Student: The target is a thioredoxin family protein from Cognatishimia: MNRRDFMLLTAAVSTVPALGYASVDYTKGLIEKHLAAGDTVYVDFKTDWCSTCRAMARRLDVLREENPAYDKHIVFIDVDFDRWGGSSLTKKWNVPSRSTHIVLKGDQELGRVYAKSSARAIGGLLDIALEAATATS

The starting binder is a nanobody, numbered sequentially: QVQLVESGGGLVQAGGTLKLSCAASGSISGINPMAWYRQAPGKQRELVASIFSNGLTLYADSVKGRFTISKDNAENTLYLRMNSLKPEDTAVYYCKAIGFTPYDADTYWGQGTQVTVSS

This is the structural model for those sequences.
């Protein structure tokens, strides 16, 4: 895990090398910027106090370690639901609750997982993201 | 539980056309997306095309413009029309479906159908 180590210096929040796999903390417009660039975005709507959110994030980290193709092709963004719940972001994508992972490309949602941390649920969503990131319309 | 059965493979000359079918049965509610993959001898299985329930289609670069993915929702059948076939398209073609349930998610694969393109 050394592809993101130099990111320590950039972006307002997420430049510190982490013990897990790097994700970028959401700031206003960040998801929209990546989608406009043609990126496939995996979004984790979470809070720090949520045990289900932590279980989902741990599963995601394990799967990312097992298959490096995910990090190569997919943009991972964390959204603090305490800060951004009820915002235009969560209204646009109809995300009423934390413990929600979604995959976005262009102006479309390609799949979501709510409150499930199994390898099959998170892995299925990751595979949708990988398909979308490595193929074109 | 979902079952996927492919058909329509066979031997065809280069430049020819084939249409593959994948019939889906069982608990097919919640399947999204469906896809075609292929595996040539000695190679890894690779994505050919995907179709999502909202109508979005995606293609591998190697087949874009030659292959068309489609789905008949009334018959729950996925299709791949393959035009301008080349020897390098020779592979076993697999149907894939991803199903999300309230309890978990599952990935389903068909048994595959052989496509052989002679030069």
């Amino acid at each position: 895990m050394n592809r993101r180590d130099f990111m320590l210096l950039t972006a307002a929040v997420s430049t510190v090398p982490a013990l897990g796999y790097a994700s970028v903390d959401y700031t206003k417009g960040l998801i929209e910027k990546h989608l406009a660039a043609g990126d496939t975005v995996y979004v984790d709507f979470k809070t720090d106090w949520c045990s289900t959110c932590r279980a989902m994030a741990r599963r995601l980290d394990v799967l990312r370690e097992e298959n490096p193709a995910y990090d190569k092709h997919i943009v991972f963004i964390d959204v603090d639901f305490d800060r951004w719940g009820g915002s235009s972001l969560t209204k646009k994508w109809n995300v009423p609750s934390r413990s929600t992972h979604i995959v976005l490309k262009g102006d479309q949602e390609l799949g979501r997982v709510y409150a499930k941390s199994s390898a099959r649920a998170i892995g299925g969503l990751l595979d949708i993201a990988l398909e979308a990131a490595t193929a074109t319309s | 539980q979902v079952q996927l059965v492919e058909s329509g493979g066979g031997l065809v000359q280069a430049g020819g056309t084939l249409k593959l079918s994948c019939a889906a049965s069982g608990s097919i509610s919640g399947i999204n997306p469906m896809a075609w993959y292929r595996q040539a001898p000695g190679k890894q299985r690779e994505l050919v095309a995907s179709i999502f329930s909202n109508g979005l289609t995606l293609y591998a670069d190697s087949v874009k413009g030659r292959f068309t993915i489609s789905k008949d929702n009334a018959e729950n059948t996925l299709y791949l029309r393959m035009n301008s076939l080349k020897p390098e398209d020779t592979a076993v073609y697999y149907c894939k479906a991803i199903g999300f349930t309230p309890y978990d998610a599952d990935t389903y694969w068909g048994q595959g159908t052989q496509v052989t393109v002679s030069s």

Tutor: Every structure and binding outcome here is a prediction, with no measurement behind it.

Student: I only want substitutions that improve binding. Do the binder's Leu56 to Tyr, Pro102 to Glu and Ala105 to Gly qualify?

Tutor: They don't; predicted binding falls sharply. Originally, Leu56 grazes the target, Pro102's backbone hydrogen-bonds to target Lys116, and Ala105 rests against target Ala121. The variant has no reliable pose. Replacing proline and adding glycine may make the CDR3 loop too flexible.

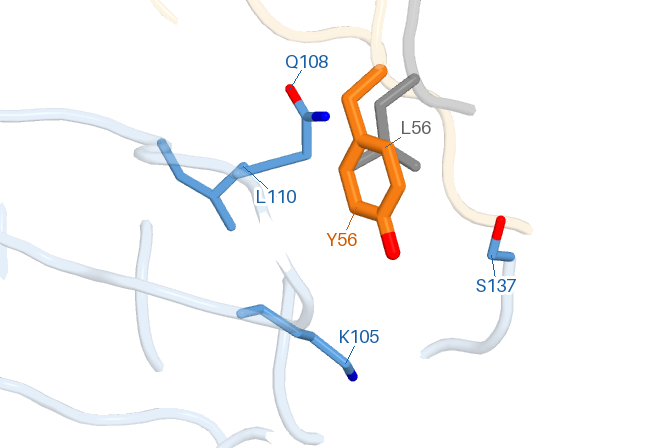
Leu56 to Tyr near target Gln108, Leu110 and Ser137, with the old side chain gray, the new orange and target residues blue. Only one of the repeated predictions is pictured each time, with dashes for its possible hydrogen bonds; the discussion ignores those that don't recur across predictions.

Student: Do Leu56 to Pro and Tyr103 to Trp tighten or loosen the modelled complex?

Tutor: They loosen it greatly, leaving no dependable pose. Both original residues only brush the target, so lost contacts explain little. Proline may distort the CDR2 backbone.

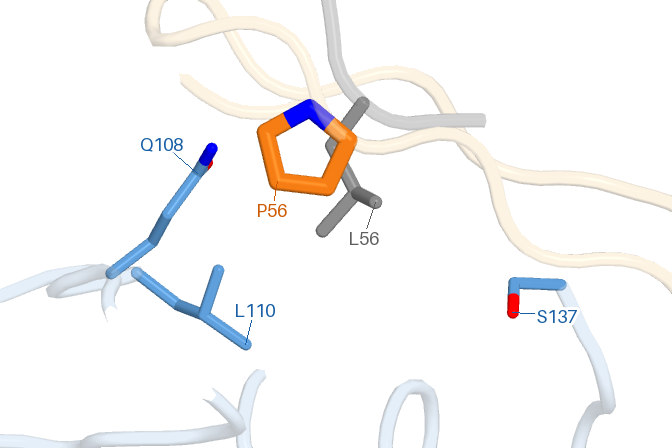
Leu56 to Pro near target Gln108, Leu110 and Ser137.

Student: Summarise the consequence of Ser53 to Asn.

Tutor: Enhanced predicted binding, and this becomes the current lead. Neither residue touches the target steadily, so contacts don't explain the gain.

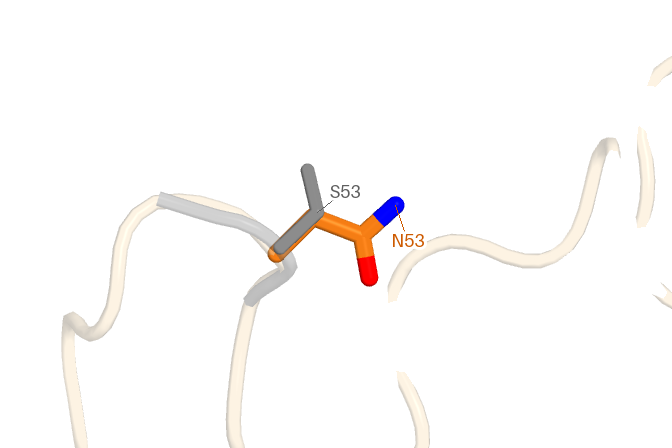
Ser53 to Asn, with no target residue close enough to draw.

Student: Would Tyr59 to Ser, Tyr103 to Glu and Ala105 to Glu be worth keeping?

Tutor: No, predicted binding declines steeply. In the lead, Tyr59 bonds backbone to backbone with target Thr136, Tyr103 skims target Lys116, and Ala105 meets target Ala121. No convincing pose remains. Glutamate may be too large and charged for alanine's place, though any of the three could be responsible.

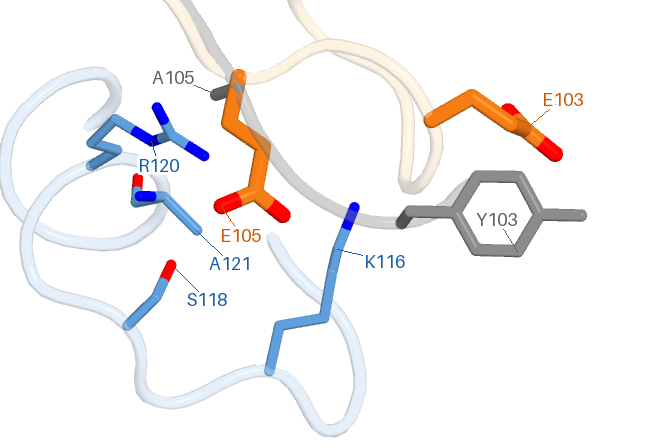
Ala105 to Glu and Tyr103 to Glu, overlaid on the earlier pose near target Lys116, Arg120 and Ala121.

Student: Do Asn54 to Ile and Phe100 to Leu qualify as an improvement?

Tutor: They don't; predicted binding is about flat, so the lead stays. Position 54 trades a hydrogen bond to target Gln108 for packing against it. Leu100 keeps target Ile128 and exchanges Val113 for Gly111 and Leu125. Binder Pro102 and Tyr103 engage target Tyr114, while binder Asp104 loses its bond to target Ser118. Gains and losses may cancel.

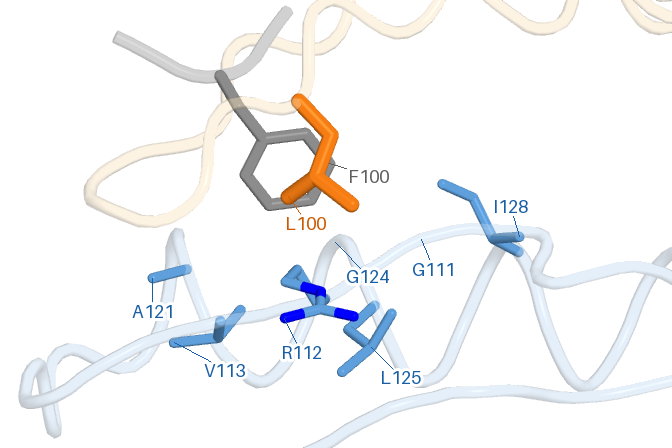
Phe100 to Leu among target Gly111, Val113, Leu125 and Ile128.

Student: Does Tyr59 to Arg tighten or loosen the modelled complex?

Tutor: It loosens it. The backbone hydrogen bond to target Thr136 survives, so contacts don't account for the decline. The aromatic ring may help support the binder's own structure.

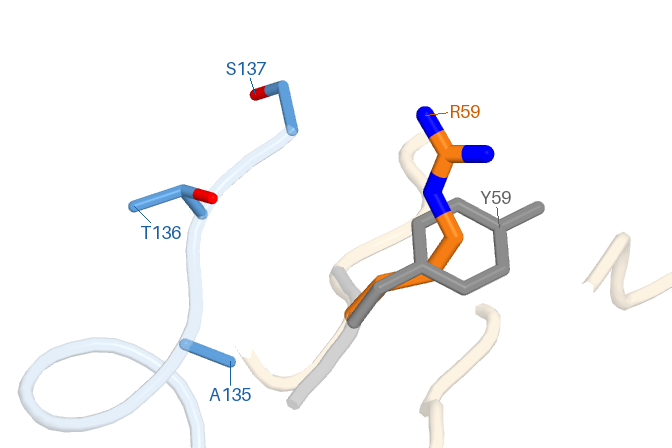
Tyr59 to Arg beside target Ala135, Thr136 and Ser137.

Student: What is the consequence of Ser50 to Ile?

Tutor: Greatly reduced predicted binding, with no trustworthy pose. Ser50 hydrogen-bonds to target Glu131, which the binder's Tyr37 and Lys96 also hold. Isoleucine cannot supply that bond and probably crowds the carboxylate with nonpolar bulk.

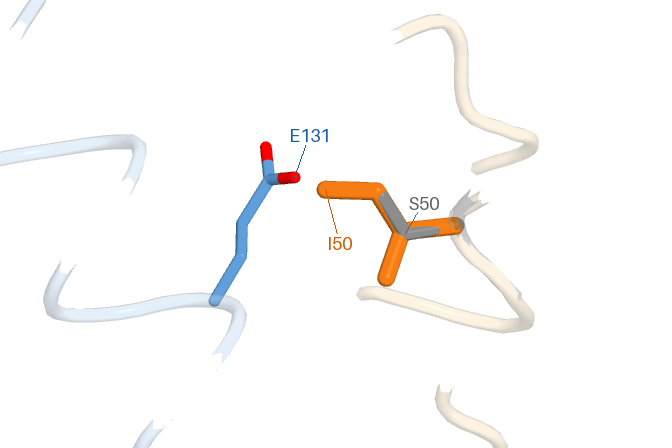
Ser50 to Ile, overlaid on the earlier pose beside target Glu131.

Student: Are Tyr103 to Leu, Asp104 to Lys and Ala105 to Val worth adopting?

Tutor: No, predicted binding drops heavily, and the pose becomes uncertain. The lead's Asp104 forms a salt bridge with target Arg120 and hydrogen-bonds to target Ser118 and Ala121's backbone. Lysine would bring like charges together, a plausible cause, although both neighbours change too.

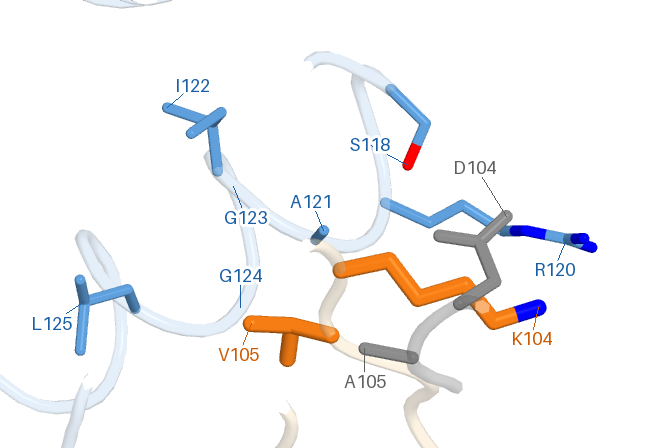
Asp104 to Lys and Ala105 to Val, overlaid on the earlier pose near target Ser118, Arg120 and Ala121.

Student: Do Leu56 to Met, Ile98 to Pro and Asp106 to Glu make the cut?

Tutor: They don't; predicted binding plunges, with no credible pose. In the lead, Ile98 lies against target Ile128 and Asp106 pairs with target Arg120. Methionine and glutamate are conservative replacements, so I suspect proline, which could bend the backbone and spoil that hydrophobic contact.

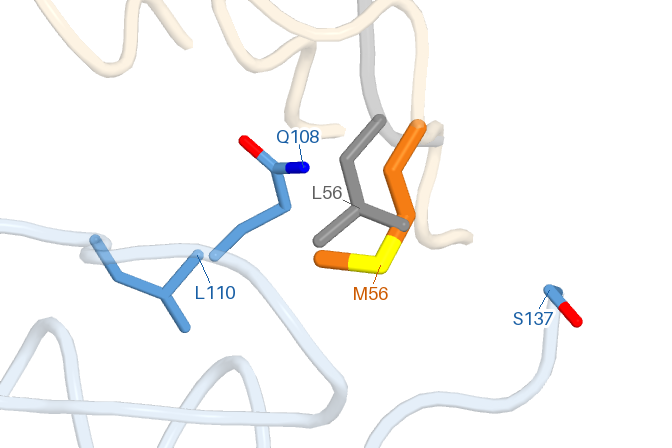
Leu56 to Met near target Gln108, Leu110 and Ser137.

Student: Do Phe100 to Leu, Pro102 to Phe and Asp104 to Leu tighten the modelled complex?

Tutor: They loosen it severely, and no pose is convincing. Leu100 was tolerated alongside Ile54, which points toward the other two. Leu104 cannot form aspartate's salt bridge to target Arg120, and losing Pro102 may reshape the loop.

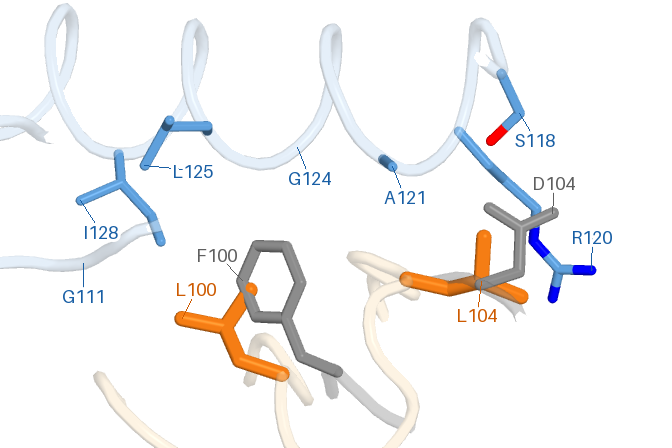
Phe100 to Leu and Asp104 to Leu near target Arg120, Leu125 and Ile128.

Student: Summarise the effect of Phe100 to Tyr with Asp106 to Ala.

Tutor: Much weaker predicted binding, without a reliable pose. Phe100 sits against target Val113 and Ile128, where an added hydroxyl may be unwelcome. Ala106 also gives up a salt bridge to target Arg120, and this step cannot separate the effects.

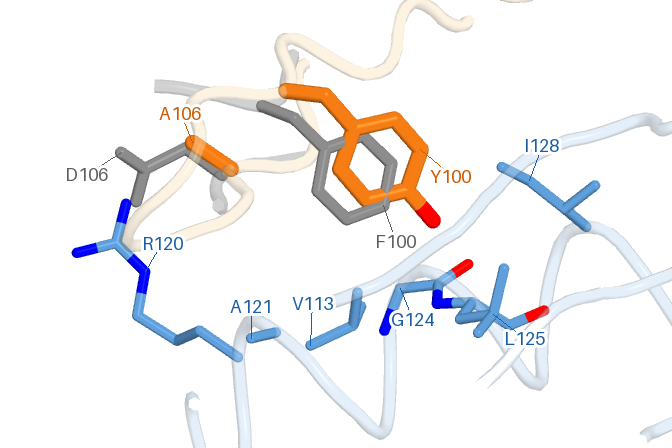
Phe100 to Tyr and Asp106 to Ala near target Val113, Arg120 and Ile128.

Student: Would Pro33 to Asn and Asn54 to Ile be worth keeping?

Tutor: Yes, predicted binding improves, and both join the current lead. Position 33 goes from packing against target Ile128 to hydrogen-bonding with target Glu131, while Ile54 again packs against target Gln108. Binder Asn32 gains a bond to target Leu110's backbone, and binder Phe100 reaches target Leu125. Another donor for Glu131 plausibly helps, but neither substitution is tested alone.

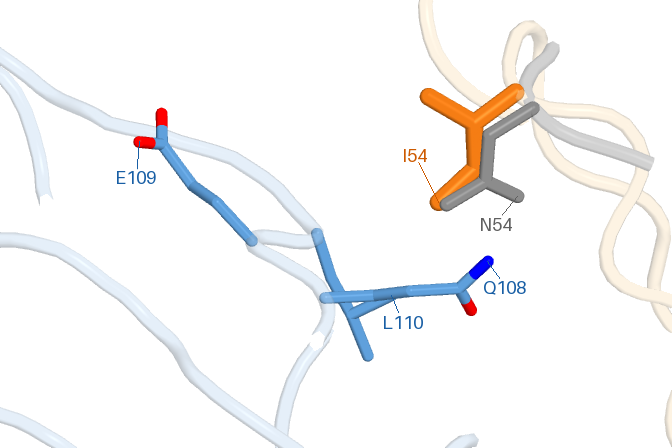
Asn54 to Ile beside target Gln108, Glu109 and Leu110.

Student: Do Leu58 to Asp and Pro102 to Leu count as an improvement?

Tutor: They don't; predicted binding falls a long way, leaving no dependable pose. Leu58 covers target Ala132, Ala135, Thr136 and Ser137, a largely uncharged patch that probably suits aspartate poorly. Pro102 hardly touches the target here, but may shape its loop.

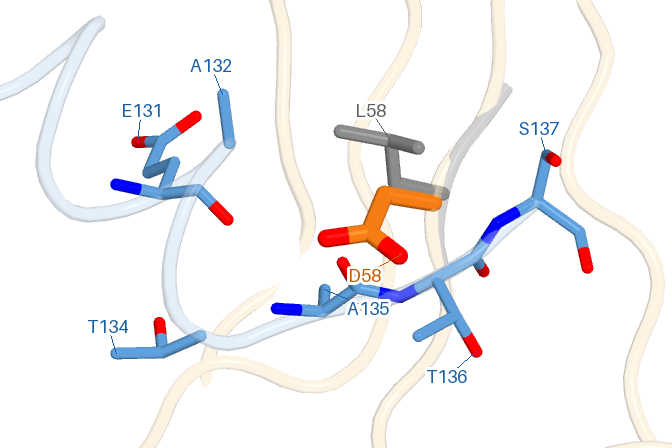
Leu58 to Asp, overlaid on the earlier pose near target Ala132, Ala135 and Thr136.

Student: Do Gly99 to Tyr, Phe100 to Leu and Asp106 to Thr tighten or loosen the modelled complex?

Tutor: They tighten it, and all three enter the current lead. Position 99 has no steady contact before or after. Leu100 keeps target Ile128 and swaps Val113 and Leu125 for Gly111. Thr106 only grazes target Arg120, so the former salt bridge is dispensable here.

Binder Pro102 gains a backbone bond with target Tyr114, and binder Tyr103 packs against target Tyr114 and Lys116, while binder Asp104 and Ala105 shed some contacts. The loop seems to settle differently, with no single substitution clearly responsible.

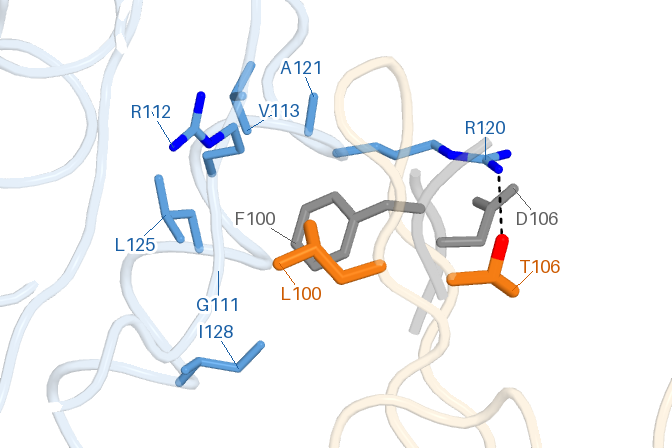
Phe100 to Leu and Asp106 to Thr near target Gly111, Arg120 and Ile128.

Student: What follows from Thr57 to Ile and Ile98 to Leu?

Tutor: Essentially unaltered predicted binding, so the lead stands. Position 57 still skims target Thr136 and Ser137, and Leu98 meets target Ile128 as isoleucine does, suggesting either aliphatic shape fits.

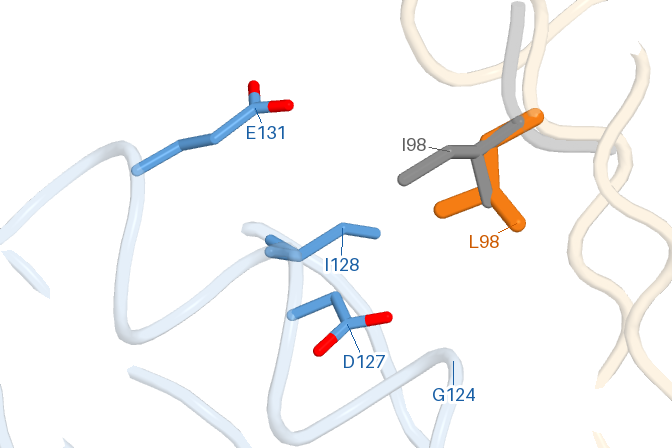
Ile98 to Leu near target Gly124, Asp127 and Ile128.

Student: Are Asn33 to Arg, Ile98 to Leu and Leu100 to Phe worth adopting?

Tutor: No, predicted binding declines drastically, with no trustworthy pose. Leu98 and Phe100 have each packed against target Ile128 in other variants, so suspicion falls on Arg33. Despite its complementary charge, it may be too long to replace asparagine beside target Glu131.

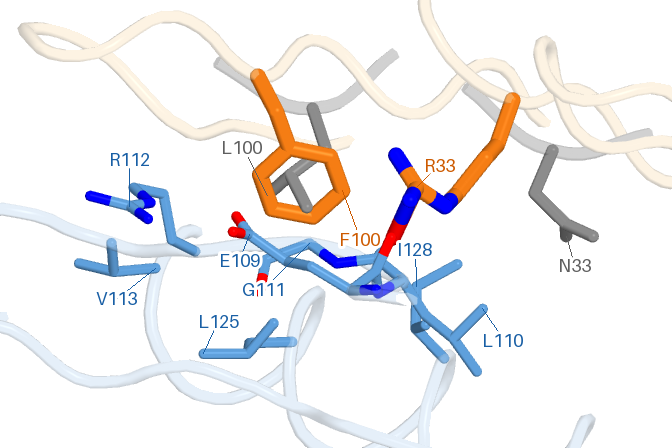
Leu100 to Phe and Asn33 to Arg near target Leu110, Gly111 and Ile128.

Student: Which design is best overall?

Tutor: The one carrying Pro33 to Asn, Ser53 to Asn, Asn54 to Ile, Gly99 to Tyr, Phe100 to Leu and Asp106 to Thr. It has a confident modelled interface and is predicted to bind far better than the start.

Its sequence is: QVQLVESGGGLVQAGGTLKLSCAASGSISGINNMAWYRQAPGKQRELVASIFNIGLTLYADSVKGRFTISKDNAENTLYLRMNSLKPEDTAVYYCKAIYLTPYDATTYWGQGTQVTVSS

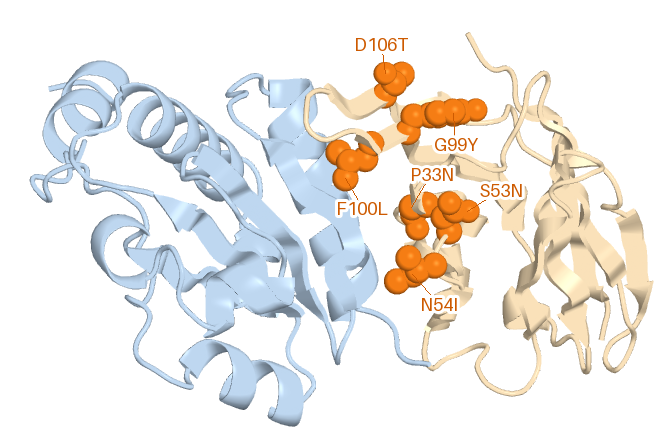
The final complex, with the target pale blue, the binder pale orange and changed side chains as orange spheres.

Student: What does this target want from a binder?

Tutor: The predictions favor surrounding target Glu131 with polar partners: compact Asn33 and Ser50, plus Tyr37 and a salt bridge from Lys96. They favor hydrophobic side chains at binder positions 52, 98 and 100 around target Ile128, and Leu58 over target Ala132 and Ala135. Binder Asp104 supplies negative charge for target Arg120, Pro102 and Tyr103 meet target Tyr114, and Tyr59 and Lys64 hold target Thr136.

They disfavor isoleucine at binder position 50 and arginine at 59. More tentatively, since these come in combinations, avoid arginine at 33, aspartate at 58, proline at 56 or 98, and replacing Pro102, Asp104 or the small Ala105.